# Designing an antibody against the flagellar brake protein YcgR

An aspartate projects from a loop of YcgR, placing a negative charge beside strands that carry tyrosine, isoleucine and valine. This patch on the c-di-GMP-binding flagellar brake protein of Caldanaerobius is the site that our antibody Fv faces. All structures and binding effects described here are computed, and none has been measured.

Target sequence: MDLTVGERLEISFEGNTYISQVQDVYDDGRYIISVPISRGYTVFIPLGERLKVRFFRPNGIYEFEAVLDSREKKENVEGLAIRKSGSIIRIQRRAYYRFQTVMDIKYKKNDDEDYRYGIIKDISGGGMRVVVDTALEPDDIIDILLPLGKDELNLKGKVIRSNKLDNGIELGICFINIDKWDREKIIKFIFENQRKRITKG

Starting antibody: VH: EVKLLESGPGLVQPSQTLSLTCTVSGFSLSIYRASWVRQPPGKGLEWIAAILASGNKIYNSALKSRLSINRDTSKSQVFLKMNSLQTEDTAIYFCTRSKVFLFLEYWGPGTMVTVSS VL: DIQMTQSPPSLSASLGDKVTITCQASQDIYYLVAWYQQKPGKAPRQLIRYASKLELGTPSRFSGSGSGRDFSFSISNVASEDIASYYCLQSNGKATFGAGTKLEIK

Folding the sequences together gives this model.
């Protein structure tokens, strides 16, 4: 299991946790990661320092130890070259990674004839957070048309929470009775779109 | 085919009330939001009001005390009233459509309103 | 209300140039930015939604990027038909336009 460009990382160093991202993958097995920023300042990590690196996949949270080899600069972007020094382990199995995105969906309640629109704010293999205009209540069941590139999935979801906003209503939705093929398509879509976000720059 | 068409009085005197109508076709006001946006001559765009698919209304804070947006979904019409007109309210007024959030994907051609003695 | 600070107010470019317009929001607005083109005497046209997603029919030389507070809009290979005013719009709550950028070809 290897990291790819664009993956979000959490770096633990001296008891603190920082956000980073894979910038590049070298042929020699090193990863180039972004220099972490904390409270407006870059975080200094000494060369040779051991780090805990966490990365997120749709099926879990993974961790490995690494060593900081060098500081790199590519096209005026600073990065840190790290080398894996231990095995990758899975530290969390049951949570789906939530990918922050903005997408249109269509939905309706069972007996409605017309679809309404919602906008996704995040999506995972298990559910989504959606903004809509018309109130739904917890435990309401809806039919969802979810566009995934050239595919469109027809899913069922259950509203698990409903919060009023200034400009709409935010719903937490969990998928119900989703078959594994549809779930795998969502997971694949999330992974691919995480990468595209990085390559667009 | 989605269409929006504004109609209004053209010329209005200060202190009077502006009444605008937007007639829409090709979509339902019970599914989409409608907004009004204005543009004074030679100046930028200013969003002024929206009516959500739910019927809830939101207004530009600076203008809220003078504005009223309403709709008649059965007639496919959206209405804007603005009280206490001043010459600074002279503008082209556009009717627009959006889904959730106010990303204004369709625009009418606009109607010119001149506020003058 | 959320303010959008758009820069520059005007731009002069040669054909084939790349130009960039920026908008800064007064608070975090996620990806909730759109970009509009308005040619003289016409209604605005939405070119980009959600900061970077091109509308159907928008030429690929237009692009957008950003999230949070800082957003940019670029035209690569500027053409004569790109003479227009350009506006950003935030839609995290009420809508707010930037002040606009007038693009001229020299």
């Amino acid at each position: 299991m290897d990291l790819t460009v664009g993956e979000r990382l959490e770096i633990s160093f001296e008891g603190n946790t920082y956000i980073s991202q894979v910038q590049d993958v070298y042929d020699d097995g090193r990863y180039i990661i972004s220099v972490p920023i904390s409270r407006g300042y870059t975080v200094f990590i000494p060369l040779g320092e051991r780090l805990k690196v966490r990365f997120f996949r749709p099926n879990g949270i993974y961790e490995f130890e690494a060593v900081l080899d060098s500081r790199e600069k590519k096209e005026n972007v600073e990065g840190l070259a790290i080398r894996k020094s231990g095995s990758i382990i899975r530290i969390q199995r049951r949570a789906y990674y939530r990918f922050q995105t903005v997408m249109d969906i269509k939905y309706k309640k069972n007996d409605d004839e017309d679809y309404r629109y919602g906008i996704i704010k995040d999506i995972s293999g298990g559910g989504m957070r959606v903004v809509v205009d018309t109130a739904l209540e917890p435990d309401d069941i809806i039919d969802i048309l979810l566009p995934l590139g050239k595919d469109e999935l027809n899913l069922k979801g259950k509203v698990i929470r409903s919060n009023k906003l200034d400009n709409g209503i935010e719903l937490g939705i969990c998928f119900i009775n989703i078959d594994k093929w549809d779930r795998e398509k969502i997971i694949k879509f999330i992974f691919e779109n995480q990468r595209k976000r990085i390559t667009k720059g | 085919e989605v269409k929006l068409l504004e109609s209004g009085p053209g010329l209005v005197q200060p202190s009077q009330t502006l009444s605008l109508t937007c007639t829409v076709s090709g979509f339902s006001l019970s599914i989409y939001r409608a907004s009004w946006v204005r543009q004074p001559p030679g100046k930028g765009l200013e969003w002024i009001a929206a009516i959500l698919a739910s019927g809830n209304k939101i207004y530009n804070s600076a203008l809220k005390s003078r504005l009223s947006i309403n709709r008649d979904t059965s007639k496919s019409q959206v209405f804007l009233k603005m009280n206490s007109l001043q010459t600074e309210d002279t503008a082209i007024y556009f009717c627009t459509r959006s889904k959730v959030f106010l990303f204004l994907e369709y625009w009418g051609p606009g109607t010119m309103v001149t506020v003058s003695s | 209300d959320i303010q959008m600070t758009q820069s520059p107010p005007s731009l002069s470019a040669s054909l084939g140039d790349k130009v960039t317009i920026t908008c800064q929001a007064s608070q975090d607005i996620y990806y909730l930015v759109a970009w509009y083109q308005q040619k003289p005497g016409k209604a605005p046209r939405q070119l980009i939604r959600y900061a970077s997603k091109l509308e159907l029919g928008t030429p690929s030389r237009f692009s957008g990027s950003g999230s949070g507070r800082d957003f940019s809009f670029s035209i690569s290979n500027v053409a004569s038909e790109d003479i227009a005013s350009y506006y950003c719009l935030q839609s995290n709550g009420k809508a707010t336009f930037g002040a606009g950028t007038k693009l001229e070809i020299k």

Numbering is sequential along each chain and follows no antibody scheme. Antibody residues are marked heavy-chain or light-chain. Each round mutates the baseline, meaning the best design so far, and is compared with it.

## Round 1

Problem: What does heavy-chain L102R do in CDR-H3?

Solution: Predicted affinity falls, and the baseline stays. The leucine has no lasting target contact, whereas arginine touches target Ile119 and Asn167 and hydrogen-bonds to the latter's backbone. However, heavy-chain Arg33 loses its own bond to that backbone, and heavy-chain Ala53 lets go of target Asp133. These losses may outweigh the gains.

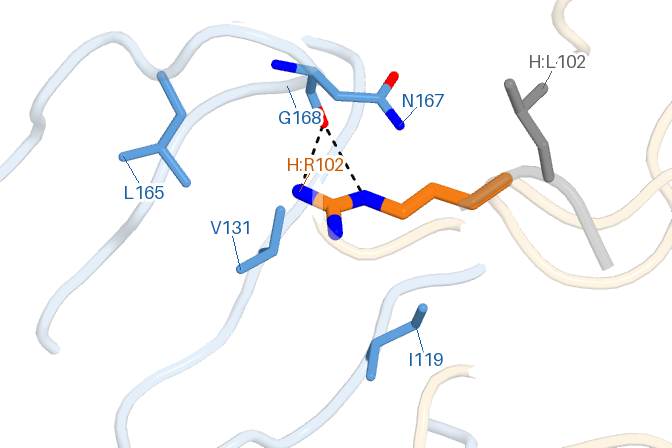
Heavy-chain L102R, with the old side chain gray, the new one orange, and target residues including Ile119 and Asn167 blue. The close-ups each come from a single predicted structure, whose polar contacts are dashed; some don't hold up in repeat predictions, and the text doesn't count them.

## Round 2

Problem: How does light-chain Y31W fare in CDR-L1?

Solution: It is expected to hurt and is dropped. Both rings rest against target Val102, but only tyrosine hydrogen-bonds to target Arg197, so the missing hydroxyl may matter. Some heavy-chain contacts with target Tyr117 and Asp133 also disappear.

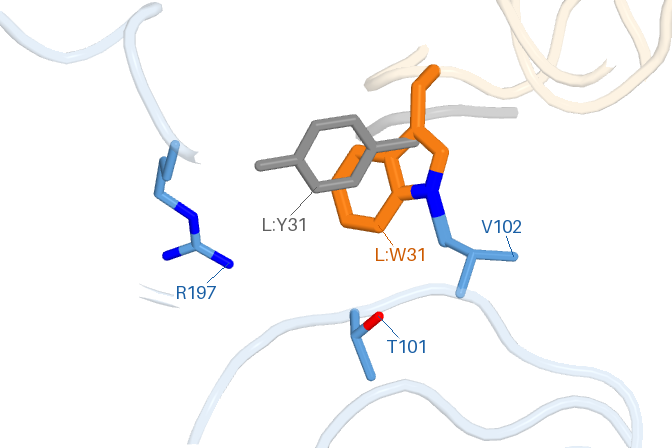
Light-chain Y31W beside target Thr101, Val102 and Arg197.

## Round 3

Problem: What follows from heavy-chain A53L in CDR-H2?

Solution: Predicted binding is greatly reduced, so alanine stays. It sits against target Asp133 and hydrogen-bonds to it through its own backbone. The mutant cannot be placed reliably on the target, so crowding by the larger leucine is only a plausible guess.

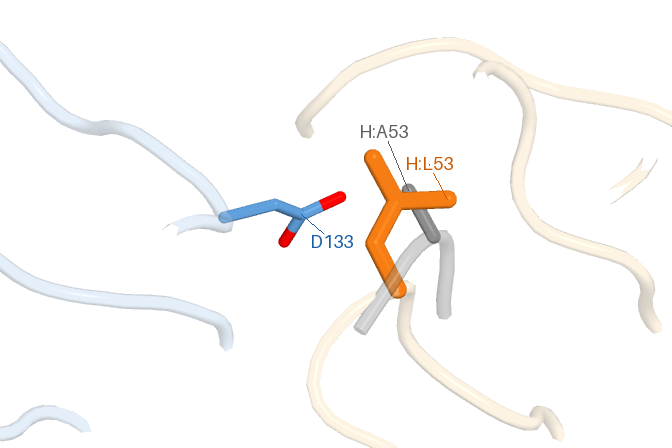
Heavy-chain A53L next to target Asp133.

## Round 4

Problem: What happens with heavy-chain V100M + light-chain Y30L?

Solution: The predicted effect is strongly negative, and neither is kept. In the baseline, the CDR-H3 valine nestles against target Ile119, Val131 and Val132. The CDR-L1 tyrosine lies along target Gln100, Val102 and Lys121 and hydrogen-bonds to the backbone of Thr101 and Lys121, which a leucine side chain cannot do. The modelled complex is uncertain, and neither mutation can be blamed alone.

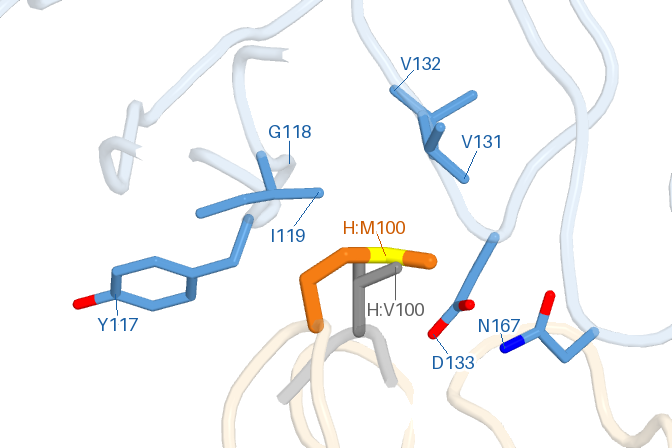
Heavy-chain V100M among target residues including Ile119, Val131 and Val132.

## Round 5

Problem: How does heavy-chain R33I in CDR-H1 compare?

Solution: Predicted affinity falls sharply, leaving the baseline in place. Arginine forms a salt bridge with target Asp133 and a hydrogen bond to the backbone of target Asn167. Isoleucine can supply neither, a likely explanation, although the mutant has no dependable bound structure.

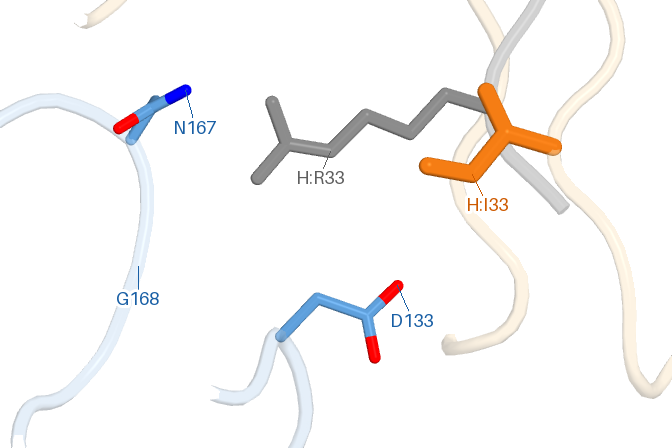
Heavy-chain R33I with target Asp133, Asn167 and Gly168.

## Round 6

Problem: What comes of heavy-chain V100P + light-chain Y31E?

Solution: Predicted binding is improved, and both enter the baseline. Proline trades the valine's contacts with target Ile119, Val131 and Val132 for Tyr117 and Asp133. Glutamate gives up the tyrosine's contact with target Val102 and turns its hydrogen bond to Arg197 into a salt bridge.

Elsewhere, heavy-chain Lys99 pairs with target Asp104, and light-chain Leu32 takes over from light-chain Tyr30 against target Val102. A stiffer loop or better charge matching could contribute, but the mutations are not tested separately.

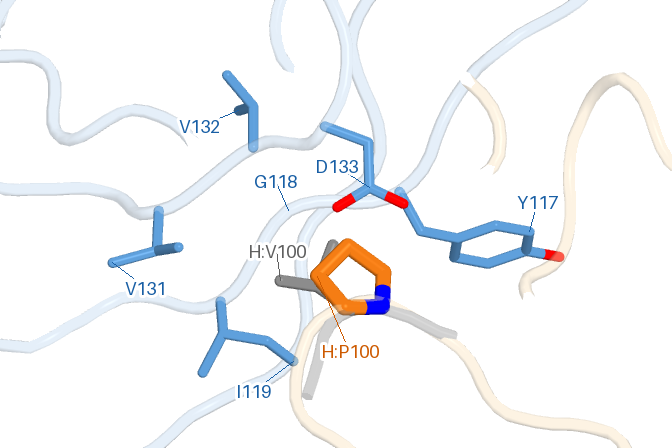
Heavy-chain V100P near target Tyr117, Ile119, Val131 and Asp133.

## Round 7

Problem: What does light-chain Y50R do in CDR-L2?

Solution: The predicted effect is negative, so tyrosine remains. Its ring lies against target Val102 and Asp104, and it hydrogen-bonds to the latter. Arginine instead bonds to the Val102 backbone and forms a salt bridge with Asp104. Meanwhile, the salt bridges from heavy-chain Lys99 to target Asp104 and from light-chain Glu31 to target Arg197 vanish. The new pairing apparently fails to repay these losses and the missing ring.

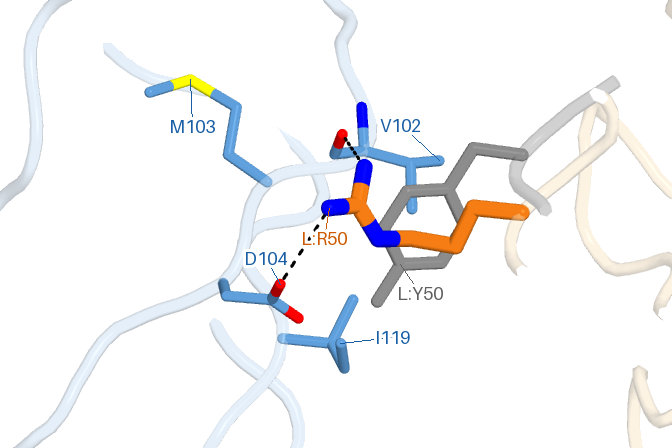
Light-chain Y50R facing target Val102, Asp104 and Ile119.

## Round 8

Problem: How does heavy-chain I31V fare in CDR-H1?

Solution: Predicted binding is reduced, and isoleucine stays. It spans target Asp114 and Tyr117, while valine, one carbon smaller, meets only Tyr117. The extra reach seems useful.

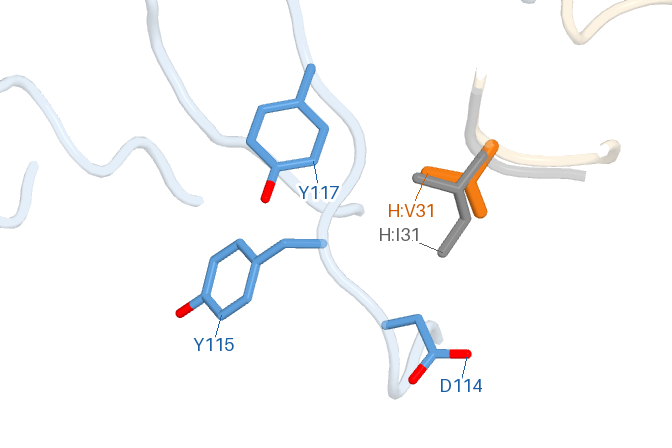
Heavy-chain I31V beside target Asp114, Tyr115 and Tyr117.

## Round 9

Problem: What results from heavy-chain P100R + light-chain G93Y?

Solution: The pair is expected to hurt badly and is discarded. The baseline proline touches target Tyr117 and Asp133, and the CDR-L3 glycine uses its backbone to hydrogen-bond to target Asn167. Either bulky replacement could distort its loop, but there is no trustworthy complex to show the cause.

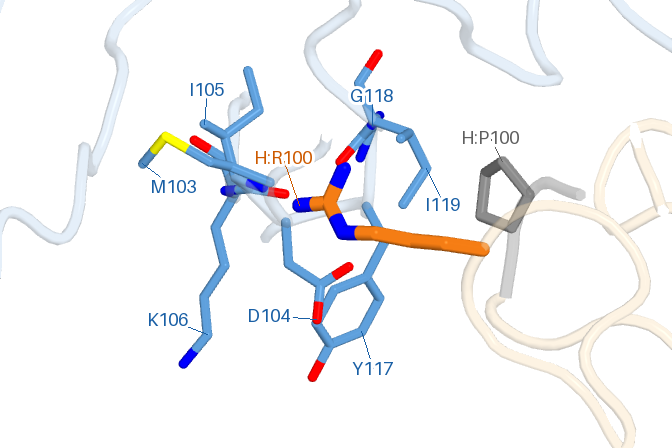
Heavy-chain P100R laid onto the earlier design's pose, near target Asp104, Tyr117 and Ile119.

## Round 10

Problem: What is the effect of heavy-chain R33Y?

Solution: Predicted affinity falls steeply, and arginine is retained. The mutant's placement is unresolved. Tyrosine can form hydrogen bonds, but like isoleucine it cannot replace the salt bridge to target Asp133, which suggests that this position needs its positive charge.

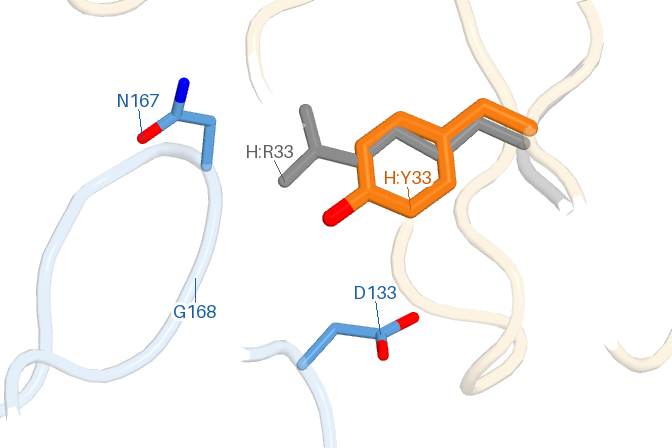
Heavy-chain R33Y with target Asp133, Asn167 and Gly168.

## Round 11

Problem: What follows from heavy-chain N56R in CDR-H2?

Solution: Predicted affinity rises, giving a new baseline. Asparagine makes no persistent target contact. Arginine reaches target Lys164 and Asp166 and hydrogen-bonds to the backbone of Leu165, Asp166 and Gly168. Heavy-chain Arg33 also gains a bond to target Asn167. Arginine is well suited to backbone carbonyls, which may offset repulsion from the nearby target Lys164.

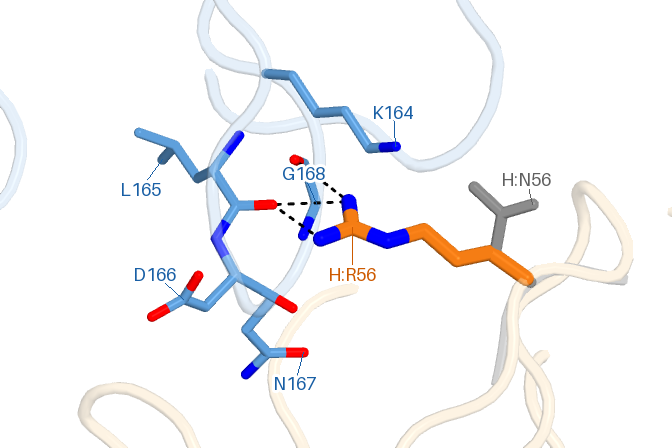
Heavy-chain N56R along the target segment from Lys164 to Gly168.

## Round 12

Problem: How does heavy-chain S54N + light-chain Y50K compare?

Solution: Predicted binding is reduced, and neither is carried forward. In CDR-H2, asparagine preserves the serine's bond to the backbone of target Asp133 and adds close contact there. Lysine still touches target Val102 but swaps the tyrosine's interactions with Asp104 for a salt bridge, as heavy-chain Lys99 loses its own. This echoes round 7, though either mutation could be responsible.

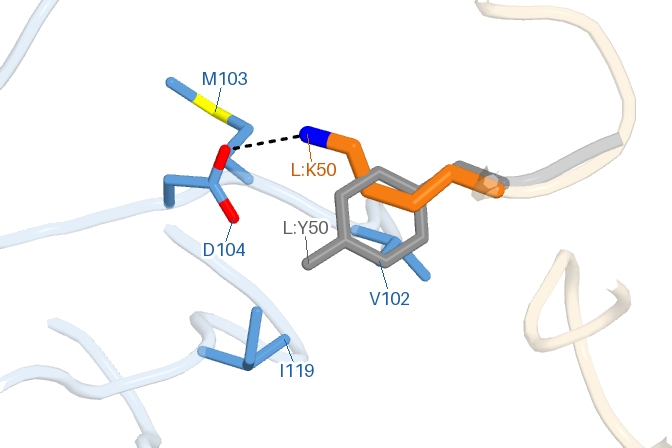
Light-chain Y50K facing target Val102, Asp104 and Ile119.

## Round 13

Problem: What does heavy-chain L102R do on the current baseline?

Solution: It is expected to help and joins the baseline. Leucine only grazes target Asn167. Arginine now lies against target Asp104 and Ile119, forming a salt bridge with Asp104 and a hydrogen bond to the Gly118 backbone. Heavy-chain Ile58, Pro100 and Phe101 gain contacts, although heavy-chain Lys99 loses its salt bridge and heavy-chain Tyr32 and Arg33 give up some hydrogen bonding.

Unlike in round 1, heavy-chain Arg33 keeps its hold on the target Asn167 backbone. The intervening mutations probably steer the new arginine toward a more suitable partner.

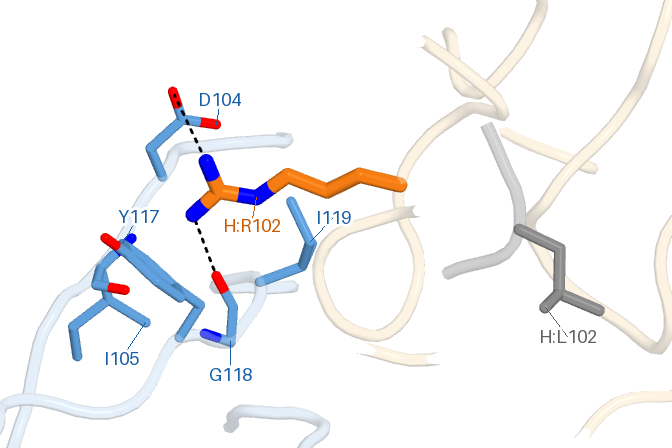
Heavy-chain L102R, with the old binder laid onto the new pose, near target Asp104, Gly118 and Ile119.

## Round 14

Problem: What happens with heavy-chain F101L in CDR-H3?

Solution: The predicted effect is negative, so phenylalanine stays. Its ring covers target Ile119, Val131, Val132, Asn167 and Gly168, while leucine misses Val132 and Gly168. Other contacts come and go, but poorer filling of this patch is the likely cost.

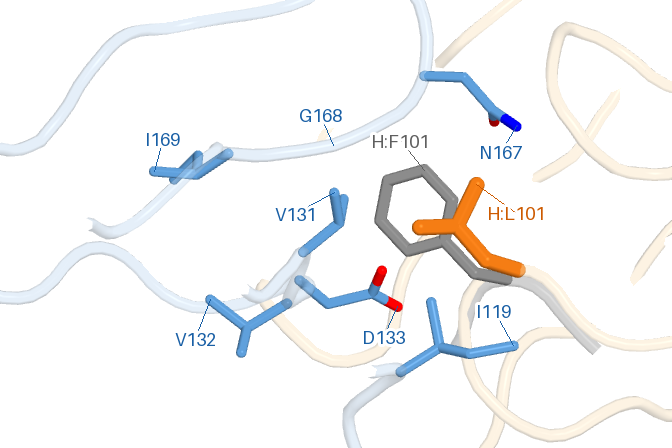
Heavy-chain F101L among target Ile119, Val131, Val132, Asn167 and Gly168.

## The final design

The best design is that of round 13, carrying heavy-chain N56R + V100P + L102R and light-chain Y31E. Its predicted binding is greatly improved over the start, and its interface is modelled with confidence.

Final sequence: VH: EVKLLESGPGLVQPSQTLSLTCTVSGFSLSIYRASWVRQPPGKGLEWIAAILASGRKIYNSALKSRLSINRDTSKSQVFLKMNSLQTEDTAIYFCTRSKPFRFLEYWGPGTMVTVSS VL: DIQMTQSPPSLSASLGDKVTITCQASQDIYELVAWYQQKPGKAPRQLIRYASKLELGTPSRFSGSGSGRDFSFSISNVASEDIASYYCLQSNGKATFGAGTKLEIK

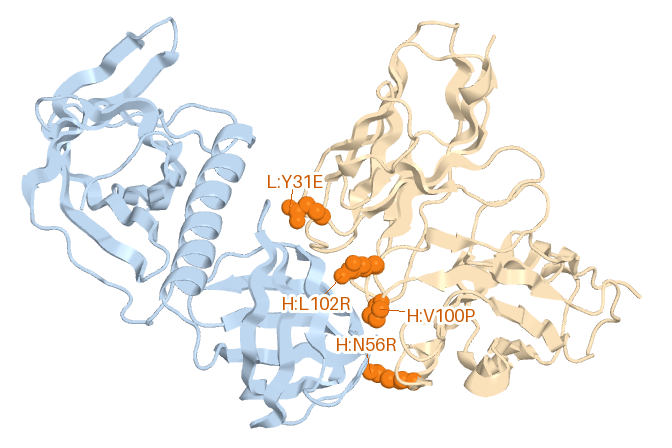
The final complex, with the target pale blue, the antibody pale orange and side chains that differ from the start as orange spheres.

## What this target wants

The predictions favor heavy-chain arginines with specific partners: Arg33 at target Asp133, Arg56 along the target backbone around Asp166, and Arg102 at target Asp104. The last depends on context, since it is expected to hurt in the starting design.

They also favor side chains that cover the neighboring surface: aromatic heavy-chain Phe101 over target Ile119 and Val131, heavy-chain Ile31 spanning target Asp114 and Tyr117, and light-chain Tyr50 with both a ring and a hydroxyl. Heavy-chain Pro100 and light-chain Glu31 are supported only as a pair, and the glutamate's salt bridge is not among the final contacts.

The predictions argue against enlarging heavy-chain Ala53, removing the charge of heavy-chain Arg33, shrinking heavy-chain Ile31 or Phe101, and placing tryptophan at light-chain position 31. A positive charge at light-chain position 50 also looks unfavorable, a reminder to weigh each new salt bridge against the contacts it displaces.